The target was a DUF1871 family protein from Ignavibacteria bacterium.

Target sequence: MSKYLFNKINEILARWNPLDVPHFIASDEYKSYVNDIVSQGKDFDKIRSELKRILVDQMGLTFSDDIPEHSLDLDNVAKEIFNVL

Starting binder sequence: MEEERRRRIEREYERMLGEYRVERRAFRRAMSAKRAELLELERAAGEGDEEEREVIRRERRILDEEEEEFKEFFRPFEDRLRRLHEEIEELQ

Folding the sequences together gives this model.
Amino acid sequence: MSKYLFNKINEILARWNPLDVPHFIASDEYKSYVNDIVSQGKDFDKIRSELKRILVDQMGLTFSDDIPEHSLDLDNVAKEIFNVL
Amino acid sequence: MEEERRRRIEREYERMLGEYRVERRAFRRAMSAKRAELLELERAAGEGDEEEREVIRRERRILDEEEEEFKEFFRPFEDRLRRLHEEIEELQ
Repeated sequence: MSKYLFNKINEILARWNPLDVPHFIASDEYKSYVNDIVSQGKDFDKIRSELKRILVDQMGLTFSDDIPEHSLDLDNVAKEIFNVL
Repeated sequence: MEEERRRRIEREYERMLGEYRVERRAFRRAMSAKRAELLELERAAGEGDEEEREVIRRERRILDEEEEEFKEFFRPFEDRLRRLHEEIEELQ
């Protein structure tokens, strides 16, 4: 994976910042997830599913597709990632 | 000498960041669950049920206060992390 692509995905994750950490920490907080996301390929549904898995399984955050605020937020992030792949 | 100092500062930063992450993630997990519950209650509440909506607003204010208390409690720790981070960037 190119350093350019890694940085683009990491920037999206840092702006998303679901753990709401201070700005100077956010750029490092989500780096470990970039490879797993990119490995899904340019497939919106697979990217979205991987983001959901990361939120719930890795970060332990609550997520429900039945909550519109949750679903919309995840869709927006997945779309941003899809568009740079 | 500068490289040794930089490595010591980086180790201190990583150690403190590790401790901060544990506490921050635990707090975010609990808060995430509570806020999701309130969103479900708000969606189930009718537009005309002002008593129920006022209860939801009060509960939201309590959660906002808990979040502010967490941030104030950890502010000195975050300030220390920020200073270490700035020192690392200055030694590049």

All structures and binding outcomes described here were predicted by computation, and none was measured in an experiment.

The first step changed R to Q at position 29, in the binder's first helix, and predicted affinity stayed about the same. The arginine had donated a hydrogen bond to the backbone of the target's M59 and rested against M59 and G60. Glutamine kept the bond and the G60 contact, while the binder's R25 gained a hydrogen bond to the target's Q58 backbone. A neutral donor therefore seemed sufficient here. The starting design remained the incumbent, the best design so far and the base for each change until another scored above it.

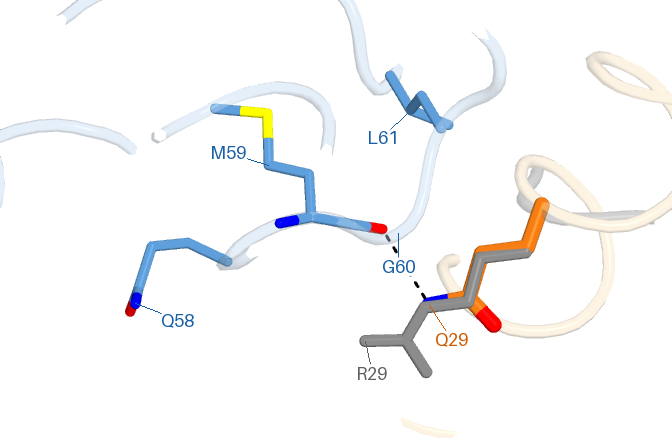
R to Q at position 29, with the old side chain in gray, the new one in orange and the target's Q58, M59, G60 and L61 in blue. Only one of the repeated predictions is pictured each time, with dashes for its possible hydrogen bonds; the text goes by what most predictions agree on, which may be fewer bonds.

Changing E to W at position 40, farther along the same helix, left the design level with the incumbent. Glutamate had lain against the target's I67, whereas tryptophan found no lasting partner. A nearby hydrophobic residue was evidently not enough to engage a large ring, and the change was set aside.

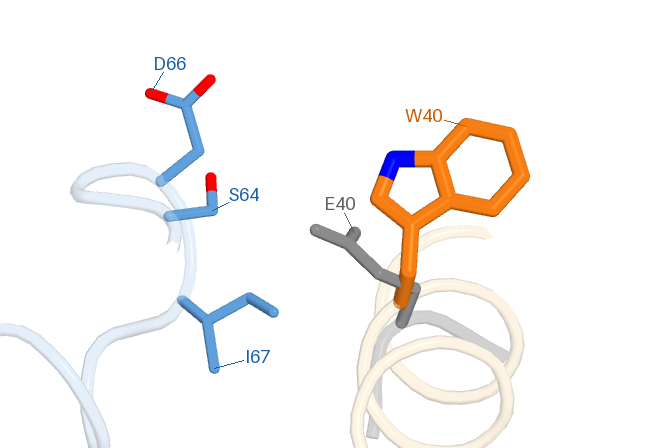
E to W at position 40, with the target's S64, D66 and I67.

Next came E to F at position 78, in the second helix, and predicted affinity fell. Phenylalanine kept the glutamate's contact with the target's P22 and also reached I25, but the binder shifted its pose. Its R24 gained contact with the target's L19 and a salt bridge to E29, and its R28 met the target's L61. In exchange, binder Y20 left target I25, binder R21 no longer lay against target E29, and R24 lost its hydrogen bond to the target's D20 backbone. The rearrangement may have cost more than the added hydrophobic contact supplied.

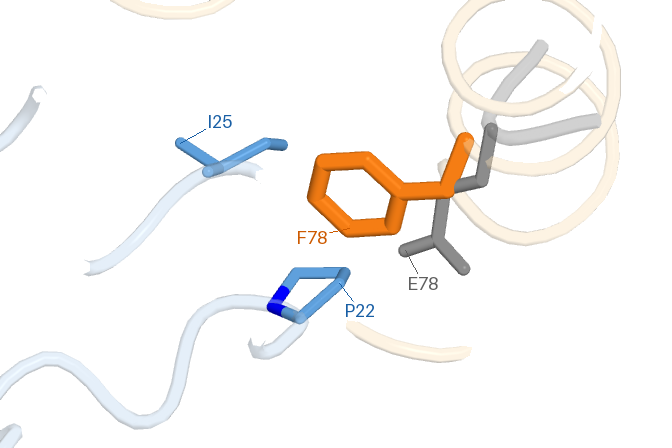
E to F at position 78, beside the target's P22 and I25.

A charge reversal, R to E at position 82 in the second helix, made little difference to predicted binding. Both side chains leaned on the target's F24. This suggested that the contact relied on their carbon atoms and had no particular need for a positive charge next to the ring.

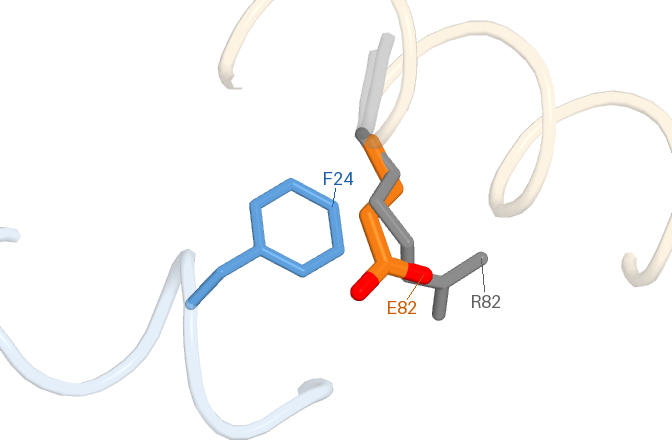
R to E at position 82, beside the target's F24.

With R to L at position 82, the design again scored about even with the incumbent. Leucine touched the target's F24 as arginine had. Although a nonpolar side chain is a natural partner for phenylalanine, it brought no evident advantage, and the binder kept R82.

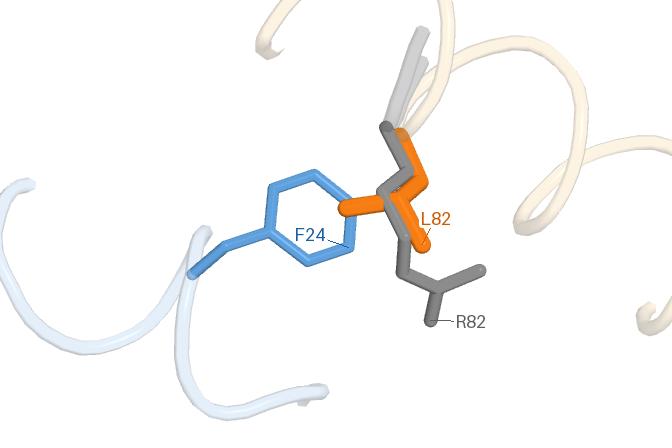
R to L at position 82, with the target's F24.

The change of R to A at position 25, in the first helix, was predicted to impair binding. Arginine had lain against the target's L19, formed a salt bridge with E29 and made a hydrogen bond to Y33. Alanine, with only a methyl group, held none of these. The losses also spread: binder R29 gave up its hydrogen bond and contact with target M59, and binder R43 came away from target P68. R25 thus appeared to be an anchor that helped seat the rest of the helix.

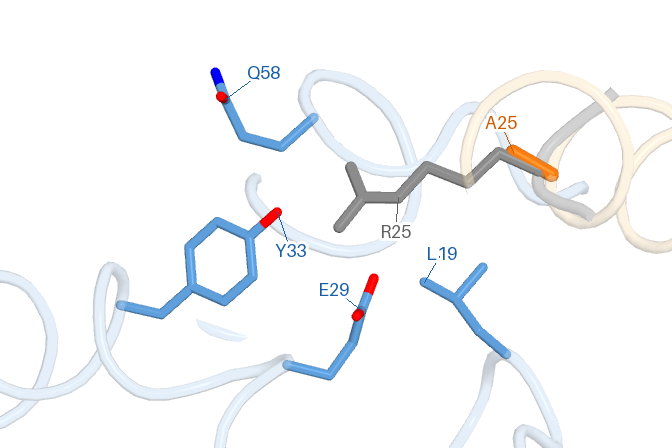
R to A at position 25, with the target's L19, E29, Y33 and Q58.

The following step, R to M at position 29, scored below the incumbent. Methionine still touched the target's G60, but its side chain could not donate a hydrogen bond to the M59 backbone. Elsewhere, the binder's R21, R25 and R43 stopped resting against the target's E29, L19 and P68, respectively, although binder Y13 picked up target F24. Since glutamine had kept the backbone bond and been tolerated, hydrogen bonding probably mattered more than charge at position 29.

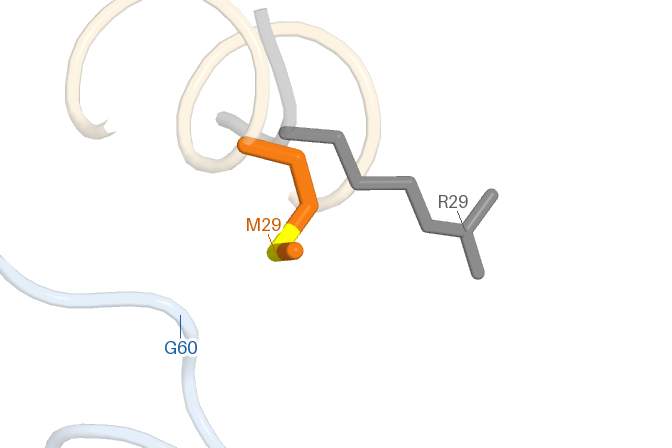
R to M at position 29 near the target's G60, with the old binder laid onto the new pose.

On changing E to Q at position 78, predicted affinity fell sharply. Glutamine sat against the target's P22 just as glutamate had, while the binder's distant E40 and R43 lost their contacts with the target's I67 and P68. The local contacts did not explain so large a drop. Both glutamine and phenylalanine had removed a negative charge, so that charge may have mattered, even though no salt bridge to the target was seen. The starting design was still the incumbent.

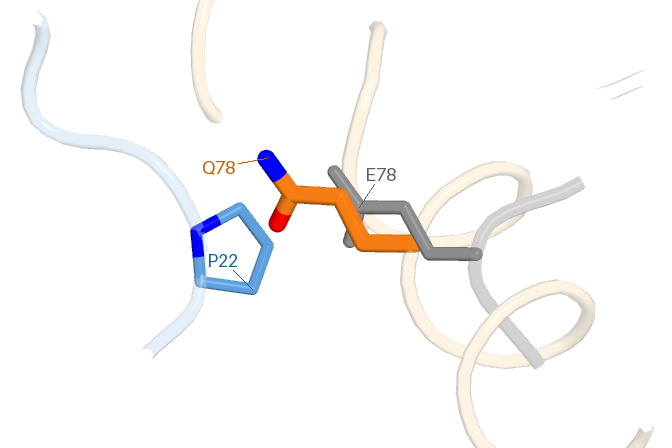
E to Q at position 78, beside the target's P22.

Next came R to H at position 43, in the first helix, and predicted affinity rose. Arginine had rested against the target's P68, whereas histidine formed a hydrogen bond with the neighboring E69. The shorter, less flexible side chain plausibly held a donor at a good distance from that carboxylate, securing this end of the interface. The design with H43 became the incumbent.

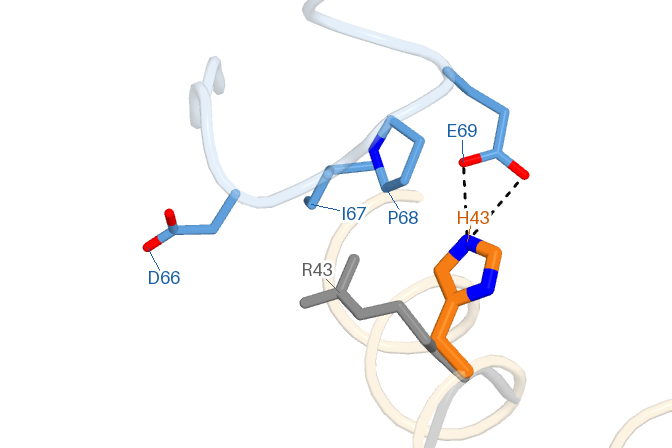
R to H at position 43, with the target's D66, I67, P68 and E69.

On that background, E to N at position 86 left predicted binding essentially unchanged. Neither residue made a persistent contact with the target from this part of the second helix, so removing the charge had no direct interaction to alter. The change was not kept.

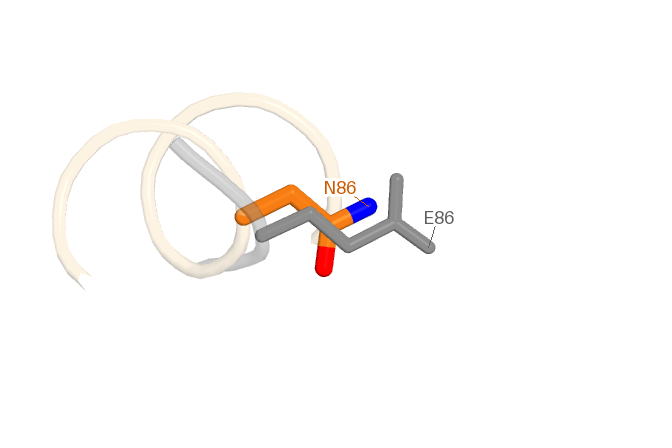
E to N at position 86, with no target residue close enough to be drawn.

A design carrying R to W at position 82 scored on a par with the incumbent. Tryptophan preserved the contact with the target's F24, while the binder's R24 lost a hydrogen bond that it made to the target's L19 backbone in the incumbent. Basic, acidic, aliphatic and aromatic residues had now fared alike at position 82, which suggested a permissive site. Arginine stayed.

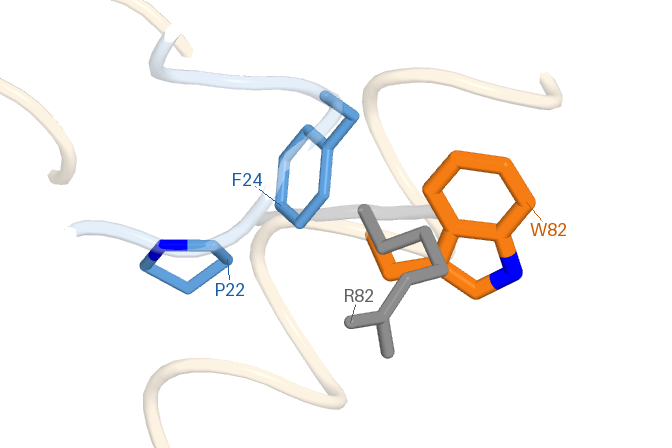
R to W at position 82, with the target's P22 and F24.

Predicted affinity held steady after M to V at position 16, in the first helix. Neither methionine nor valine engaged the target consistently. Valine, branched close to the backbone, is generally less comfortable in a helix, but any such cost did not show in the outcome.

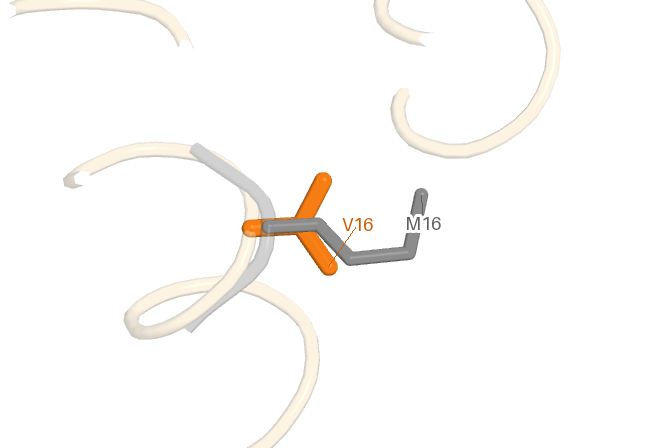
M to V at position 16, with no target residue within drawing range.

The change of H to F at position 85, in the second helix, was predicted neither to improve nor to impair binding. Either ring lay against the target's F24. With phenylalanine, the binder's R28 lost a hydrogen bond to the target's P18 backbone and its contact with D20. As at position 82, offering the target's F24 a more hydrophobic neighbor gave no net gain, and the binder retained H85.

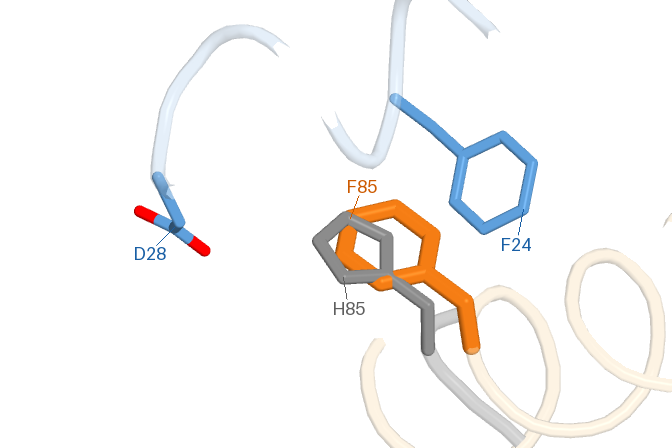
H to F at position 85, with the target's F24 and D28.

The following step, R to H at position 24 in the first helix, scored above the incumbent. Arginine had made hydrogen bonds to the backbone of the target's L19 and D20, formed a salt bridge with D20 and touched V21. Histidine kept only the V21 contact. However, the binder's R28, a helical turn away, now formed a salt bridge with the target's D20 and released the P18 backbone.

One reading was that the neighboring arginines had crowded the same target loop, and that a compact, mostly neutral residue let R28 take over the acidic partner. A residue with many contacts could thus still be worth replacing. The new incumbent carried both H24 and H43.

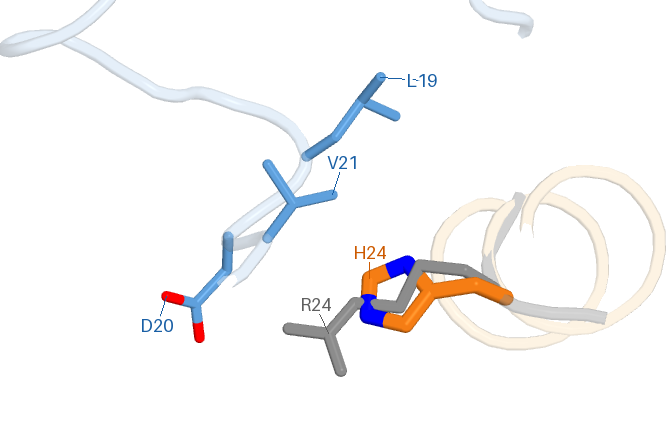
R to H at position 24, with the target's L19, D20 and V21.

Changing E to A at position 66, in the second helix, had no clear effect on predicted affinity. The glutamate had no stable contact with the target, and alanine added none. Alanine's general preference for helices brought no visible benefit, so the incumbent stood.

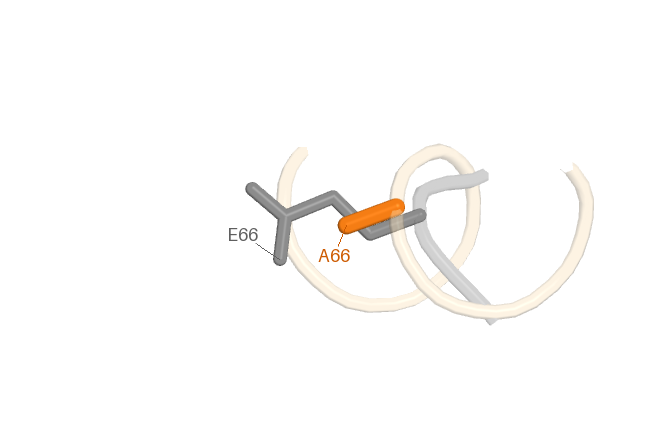
E to A at position 66, with no target residue near enough to show.

With R to E at position 8, early in the first helix, the design scored about the same as the incumbent. Neither side chain settled against the target, which probably explained why even a reversal of charge was tolerated.

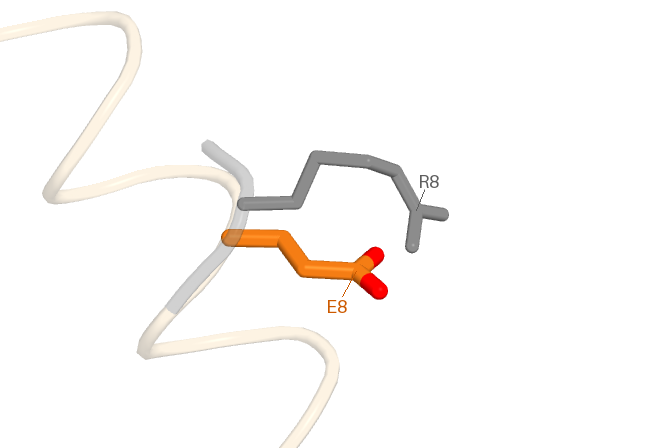
R to E at position 8, with no target residue close enough to appear.

The change of R to H at position 53, in the second helix, left predicted binding about where it was. This site lacked a steady target partner before and after. The same substitution had been favored at positions 24 and 43, so its value there likely came from the local surroundings and not simply from lowering the binder's positive charge.

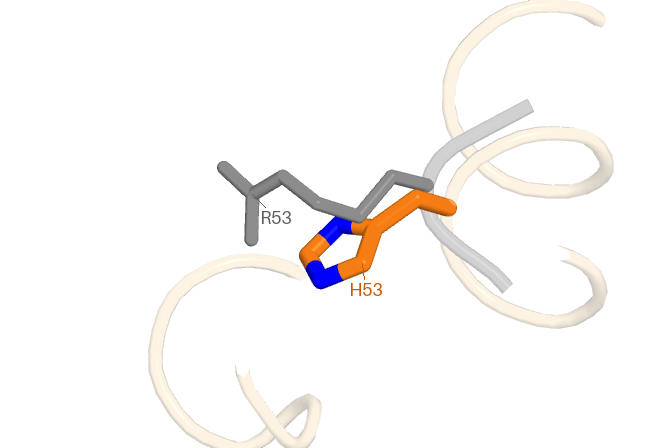
R to H at position 53, with no target residue in drawing range.

After E to R at position 87, also in the second helix, predicted affinity was similar to the incumbent's. Neither residue held on to the target. The binder's R29 regained contact with the target's M59, but this distant adjustment brought no clear advantage, and the change was dropped.

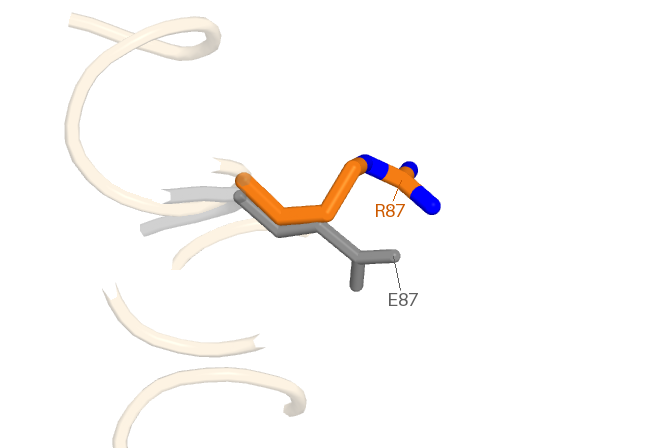
E to R at position 87, with no target residue near enough to be drawn.

The best design overall combined R to H at position 24 with R to H at position 43. It scored above the starting design, and its interface was predicted with confidence.

Final binder sequence: MEEERRRRIEREYERMLGEYRVEHRAFRRAMSAKRAELLELEHAAGEGDEEEREVIRRERRILDEEEEEFKEFFRPFEDRLRRLHEEIEELQ

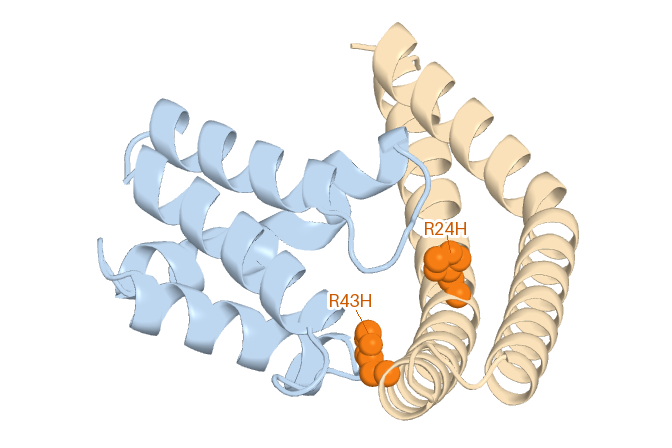
The whole final complex, with the target in pale blue, the binder in pale orange and the binder's changed side chains, H24 and H43, as orange spheres.

For this target, the predictions favored a first helix that offered well-placed polar groups to acidic side chains and exposed backbone. Arginines at binder positions 21 and 25 paired with the target's E29, and arginine at 28 paired with its D20. Of these only R25 was tested, and trimming it to alanine lowered predicted affinity. Position 29 appeared to need a hydrogen bond donor, arginine or glutamine, for the target's M59 backbone. Histidine was preferred over arginine at position 24, against the target's V21, and at position 43, where in the final model it bonded to the target's E69 and also touched P68.

Around these sites, the binder's L17 and Y20 covered the target's I25, while its S32, A36 and L39 met the target's L61, T62, I67 and E69. These binder positions were never varied, so their preferences remained unknown. On the second helix, the predictions favored glutamate at position 78, beside the target's P22. The binder's L81, R82 and H85 surrounded the target's F24, with position 82 accepting varied chemistry and position 85 either ring tried.

The changes to avoid, according to the predictions, were removing the long basic side chain at 25, losing the donor at 29, and replacing the glutamate at 78, even with the closely similar glutamine. Extra hydrophobic character at 40, 82 or 85 brought no predicted gain in binding, and neither did the changes made away from the interface.